# Shaping a minibinder against a Psychrobacter glycosyl transferase

The target is a glycosyl transferase, group 2 family protein, from Psychrobacter.

Target sequence: MAKIIHDEFNCIDRIALTDDPVSDFSVVMQGIQLDCRLNQKVKNDYLIVTPNGAVDRTKVELPAFARWNWHGIFNSNILAISDPTLHFDQNIPIGWFAGTKYQNVAAFVADVVVKVASLLDIPPNKIVFWGSSAGGFASISLASEIDGACFVSANGQTDILNYYAGHIEHFRRVFDPNFSAESLASKYPEKWSAITALQNSYDAMKSTHGVIVQNIVDAKHYNEHYIPFCNHFHLPIEGGSVEKLNLHSLLFSHEKGHGPEPAEIAKQVVEEYLPKLLGENK

Starting minibinder: MKYSKEGLKINIRNTNKNLGTIKRNGKKLSLEIPVKGKLIDIEVDLEGVSEEKVKEALKEVEEYFKDESEEDRKAAKKYLKAAGVLILSFLKSR

Predicted structure:
Amino acid sequence: MAKIIHDEFNCIDRIALTDDPVSDFSVVMQGIQLDCRLNQKVKNDYLIVTPNGAVDRTKVELPAFARWNWHGIFNSNILAISDPTLHFDQNIPIGWFAGTKYQNVAAFVADVVVKVASLLDIPPNKIVFWGSSAGGFASISLASEIDGACFVSANGQTDILNYYAGHIEHFRRVFDPNFSAESLASKYPEKWSAITALQNSYDAMKSTHGVIVQNIVDAKHYNEHYIPFCNHFHLPIEGGSVEKLNLHSLLFSHEKGHGPEPAEIAKQVVEEYLPKLLGENK
Amino acid sequence: MKYSKEGLKINIRNTNKNLGTIKRNGKKLSLEIPVKGKLIDIEVDLEGVSEEKVKEALKEVEEYFKDESEEDRKAAKKYLKAAGVLILSFLKSR
């Protein structure tokens, strides 16, 4: 009988990996629970970390793992991560890996990711966070916690205040029910804005970099998330680069609108952008 | 449909494609926008086109879809608005 092991660790230093091709574990510390799925079916010298997007809590029990089986597209190890913010409420569908005003979920998740990468002999500058929608937001914000880490954000939110009112209200209530969303975003801008999180990493002299990928037909995200991100960092909205930041924009058109990036776009990112981000195949 | 005036070319043709590319080559911007079995292929030359002509041409493209279903007309309008934002931003960069 094959053994399926799900380990729980209460200290980051105690994290240990198995030889199983796919294994699940949790890290539970300081009131934060991070659930992980490590896929080692394809090994490489970089690590793709996949934060989840929205979860229909009426249909899906946590943990929620996005892209955990995309090893053929990514050609790499995958660490799928389930948003710890979702554990703070039984019904919240989107938490952006932001936590609450009391829990710094992003910093905790980043520390776990760095530890897992080190156990795989992967340095921080070869960690790539990759997600869409809320996972795209999280990819930017989590990469911003790690000097040299990379992000791929596809059709992602970049500012929580620009999302749908119902999701903002639910997140506000979980984050701090005593204050308005606008007040909380002002007081905790790095938790409410991926743009601010990335800017803070640059102000802190980190070299976090990546590619923002957007479907122009996904009008809300194109207009209210992608364009503000590009304008802030002086990225060409038609696609291009800010070379000194190793920061890139990729725009495409797909009639399905909002959702995960098409396989062809994911392949283009792996083949064209990852070498630029990782410094591989110089 | 073919439209060609003052640094702006638009070609609408039947397609099975559901993915379009967007590329800039110097002072030219190329957009492929799939809409329900049609591909709207737009080329913009920075040196030859005005904001007024872009808005006029996009209205003509929208009119091309007038006899389509309500869902397809709404999709075309939505996509052309997004394309308009991109093209106008491109023109401001000149």

Every structure here, and every verdict on whether binding rises, falls or holds, is computed rather than measured.

## The binder's third strand and second helix

If I introduce L19V, does binding go down? Yes, it is predicted to drop. On the binder's third strand, Leu19 rests against the target's Phe252, His254, Glu264 and Ile265. Valine keeps those partners and adds the target's Pro262, but the binder's Asn18 and Pro34 lose their packing. Valine branches right beside the backbone, which may disturb how its neighbours sit. The starting design remains the baseline, the design each step builds on.

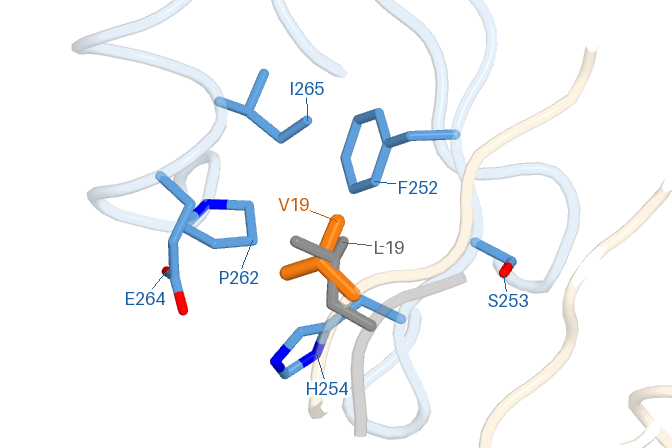
L19V, with the old side chain gray, the new one orange, and target residues including Phe252, His254 and Ile265 blue. Each close-up shows one of several predicted models, with close polar atoms joined by dashes; only those that persist from model to model count as bonds in the text.

Does A82K make this a better binder? No, the prediction is a far worse one. Ala82, on the binder's second helix, nestles against the target's Ile216 and Tyr222. With lysine there, the binder cannot be placed reliably on the target. Probably a spot that suits a methyl group has no room for a long, charged chain, and alanine stays.

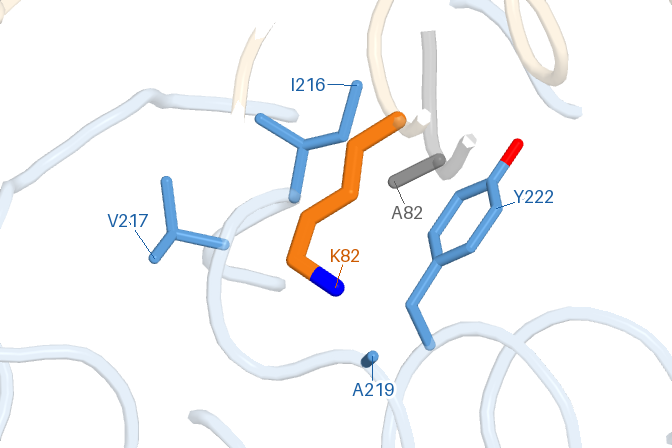
A82K beside the target's Ile216, Val217, Ala219 and Tyr222.

How does G20L compare with the baseline in affinity? The two match closely in the prediction. The binder's Gly20, on the third strand, hydrogen-bonds backbone to backbone with the target's Ser253. Leucine instead lies against the target's Ile216, Leu251, Phe252 and Ser253, and the binder shifts, costing its Asn18 and Leu19 some packing. Gains and losses appear to cancel, and glycine is retained.

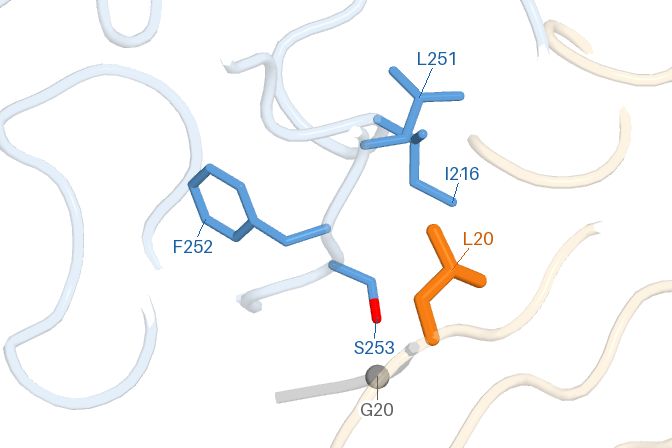
G20L with the target's Ile216, Leu251, Phe252 and Ser253.

## The loop leading into the third strand

So if I introduce N18D, does binding go down? No, it is predicted to go up, and this becomes the baseline. The binder's Asn18 leans on the target's His254 and Glu255 and shares a backbone hydrogen bond with the latter. Aspartate, similar in size but negatively charged, keeps that bond and the His254 contact.

Farther away, the binder's Ala82 and Ser89 gain hydrogen bonds to the target's Tyr222 and Glu238, respectively, while its Tyr79 loses one to the target's Glu255. The benefit may come from the helix settling differently, since the local contacts do not explain it.

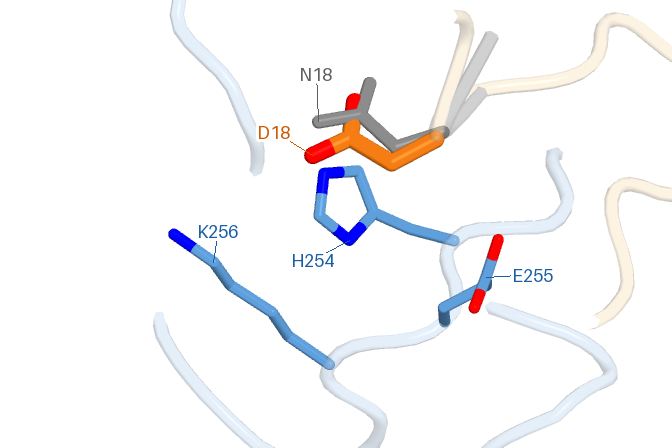
N18D beside the target's His254, Glu255 and Lys256.

Does K17R improve the binder? Yes, by the computed comparison, so it joins N18D in the baseline. The binder's Lys17 has no consistent partner on the target, and arginine only grazes the target's Glu255. Its broader positive group might suit that acidic neighbour, but so faint a contact is a thin explanation.

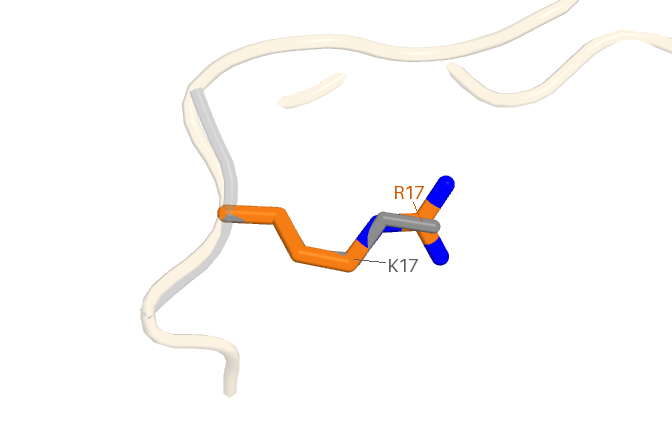
K17R on the binder, with no target residue near enough to be drawn.

## Packing along the strand and helix

How does L19V compare with this baseline? Its predicted affinity falls far short. The binder's Leu19 now reaches the target's Pro262 as well as its original partners. The shorter valine lets go of the target's Phe252 and Glu264, and the binder's Asp18 loses its backbone bond to the target's Glu255. Again the disturbance seems to spread into the loop, and leucine stays.

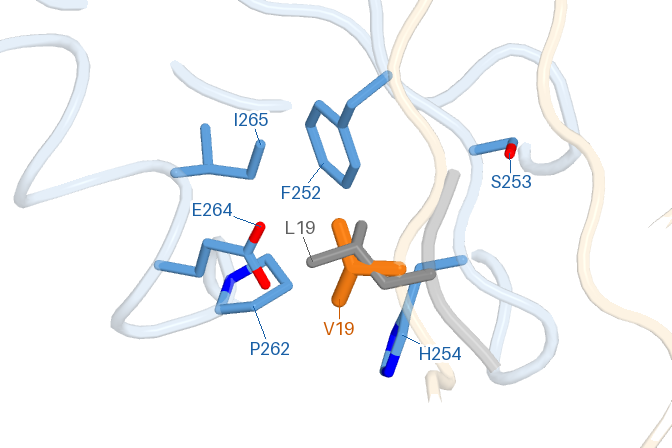
L19V among target residues including Phe252, Pro262 and Glu264.

If I put in Y79M, does binding go down? Yes, modelled binding drops sharply. Tyr79, on the binder's second helix, sits against the target's Val217. Methionine keeps that contact and reaches the target's Glu255, yet the binder's Asp18 loses its backbone bond there and its Leu19 leaves the target's Pro262. The rigid ring may support an arrangement that a flexible chain cannot, and it is kept.

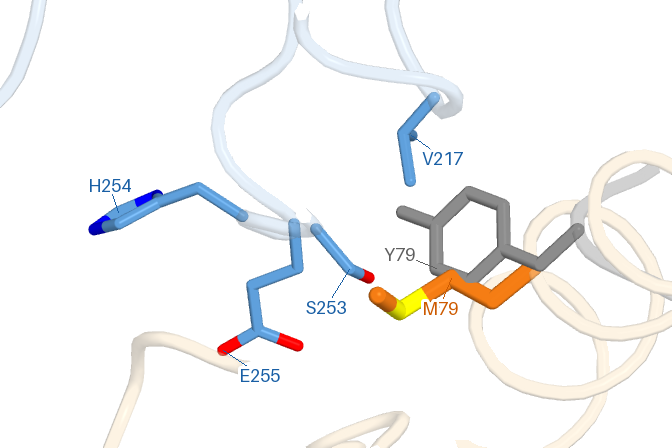
Y79M with the target's Val217, Ser253, His254 and Glu255.

Does L19I make a better binder? No, it is expected to be much worse, and the baseline stands. Isoleucine matches leucine in size but, like valine, branches beside the backbone. It loses the target's Phe252, while the binder's Asp18 and Pro34 stop packing against the target's Glu255. This step suggests that shape matters here beyond size and greasiness.

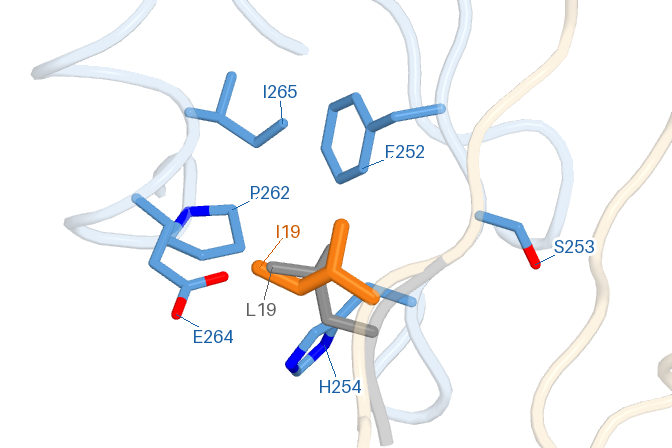
L19I among target residues including Phe252, His254 and Pro262.

How would I22Y measure up against the baseline? It falls far short in predicted affinity and is dropped. Ile22, on the binder's third strand, fits a hydrophobic patch formed by the target's Ile216, Leu251 and Phe252. Tyrosine yields no trustworthy bound structure, so we can only infer that its bulky ring or polar tip fits badly.

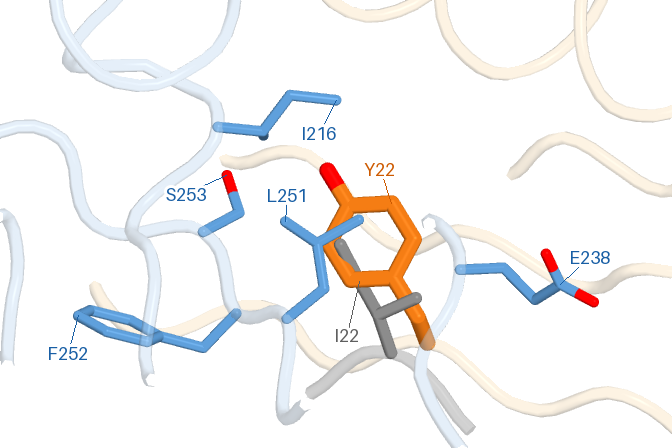
I22Y near target residues including Ile216, Leu251 and Phe252.

## The helix face

So if I introduce V85K, does binding go down? No, the prediction has it rising. The binder's Val85 merely brushes the target's Tyr222, Ile227 and Ile237. Lysine is longer and has a polar tip, and it hydrogen-bonds to the target's Asn223. That bond plausibly outweighs the packing lost between the binder's Asp18 and the target's Glu255. The baseline is now K17R/N18D/V85K.

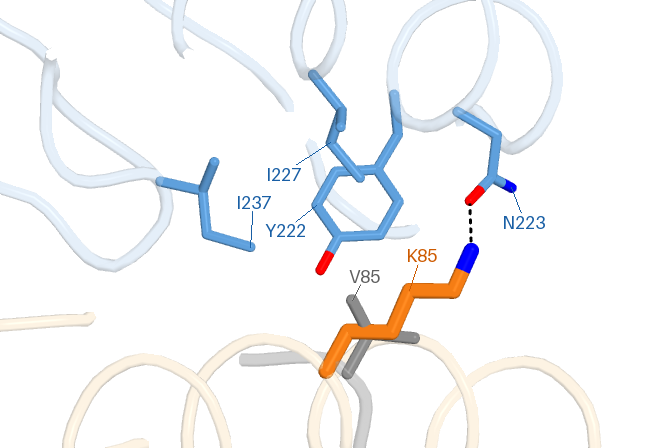
V85K with the target's Tyr222, Asn223, Ile227 and Ile237.

With that lysine in place, does Y79M make a better binder? No, it is again computed to be far worse. Where the binder's tyrosine touches the target's Val217, methionine adds the target's His254 and Glu255. But the binder again loses the Asp18 backbone bond and the Leu19 contact with the target's Pro262. The extra contacts apparently cannot compensate, and tyrosine stays.

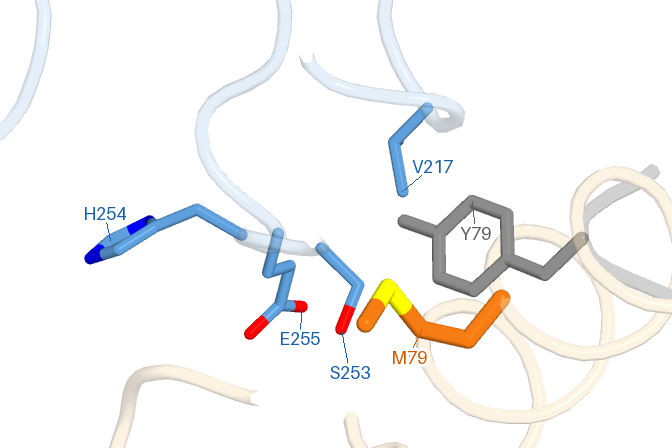
Y79M beside the target's Val217, Ser253, His254 and Glu255.

## The strands and the far end of the helix

How does E32Q compare with the baseline? Their predicted affinities are about the same, and the substitution is not carried forward. Glu32, on the binder's fourth strand, only skims the target's Ser253, as does glutamine. The charge seems to matter little at this fringe position.

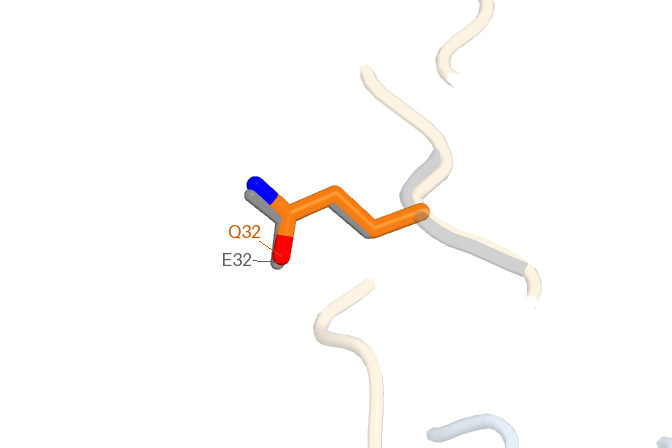
E32Q on the binder, with no target residue close enough to be shown.

If I introduce L19V into this baseline, does binding go down? Yes, it is predicted to fall steeply, so leucine remains. Valine keeps leucine's contact with the target's Phe252 this time, but loses its Glu264, and the binder's Asp18 and Ala82 lose backbone hydrogen bonds. Losing Phe252 therefore cannot be the whole story. Every substitution here costs contacts at binder positions 18 and 34, which suggests that early branching unsettles the surroundings.

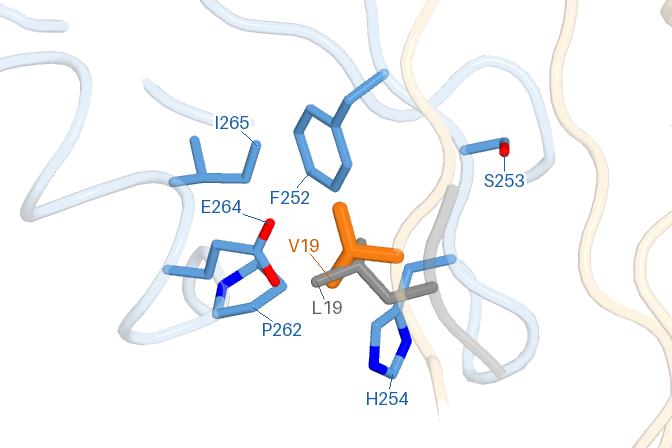
L19V with target residues including Phe252, His254 and Glu264.

Does F90W make this a better binder? No, a far worse one in the prediction, and it is set aside. Phe90, on the binder's second helix, lies against the target's Glu238. Tryptophan keeps that packing and adds a hydrogen bond, but the binder's Ser89 loses its own bond to the same glutamate. The larger ring may crowd this corner, though the exchange hardly explains so large a loss.

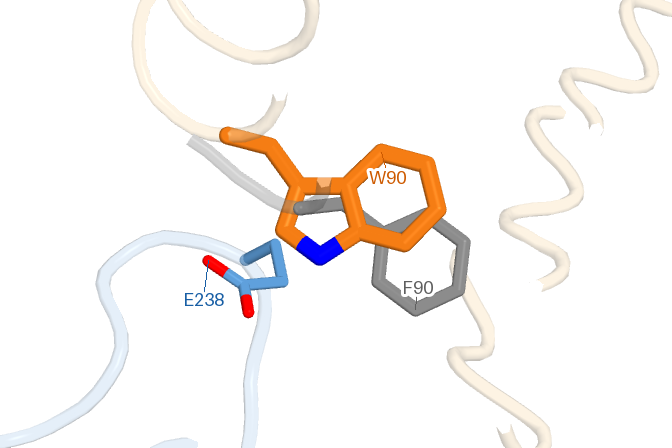
F90W beside the target's Glu238.

## The whole interface

The best design is K17R/N18D/V85K, predicted to bind far better than the start, with a confidently modelled interface.

Final sequence: MKYSKEGLKINIRNTNRDLGTIKRNGKKLSLEIPVKGKLIDIEVDLEGVSEEKVKEALKEVEEYFKDESEEDRKAAKKYLKAAGKLILSFLKSR

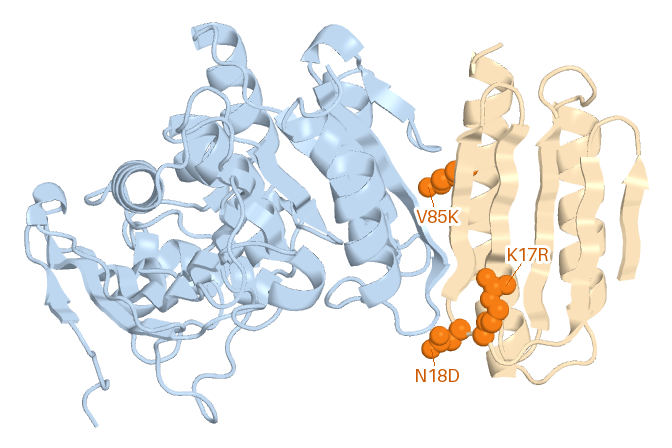
The final complex, with the target pale blue, the binder pale orange, and the K17R/N18D/V85K side chains as orange spheres.

What does this target want from a binder? The predictions favor backbone hydrogen bonds from binder positions 18 and 20 to the target's Glu255 and Ser253, supported by well-fitted hydrophobic side chains. The binder's Leu19 lies between the target's Phe252, His254 and Ile265, and its Ile22 covers the target's Ile216, Leu251 and Phe252. In the binder's loop, aspartate at 18 and arginine at 17 are preferred, for less certain reasons.

On the binder's helix, the predictions favor tyrosine at 79 against the target's Val217, a small alanine at 82 against its Ile216 and Tyr222, and lysine at 85 reaching its Asn223. Around the target's Glu238, the modelled binder offers a salt bridge from Arg24, a hydrogen bond from Ser89, and packing from Leu29, Leu86 and Phe90, although only the last of these is tested by substitution.

The predictions argue against valine or isoleucine at binder position 19, tyrosine at 22, methionine at 79, lysine at 82 and tryptophan at 90. Several of those add a contact while displacing others, so judge each substitution by what happens across the whole interface.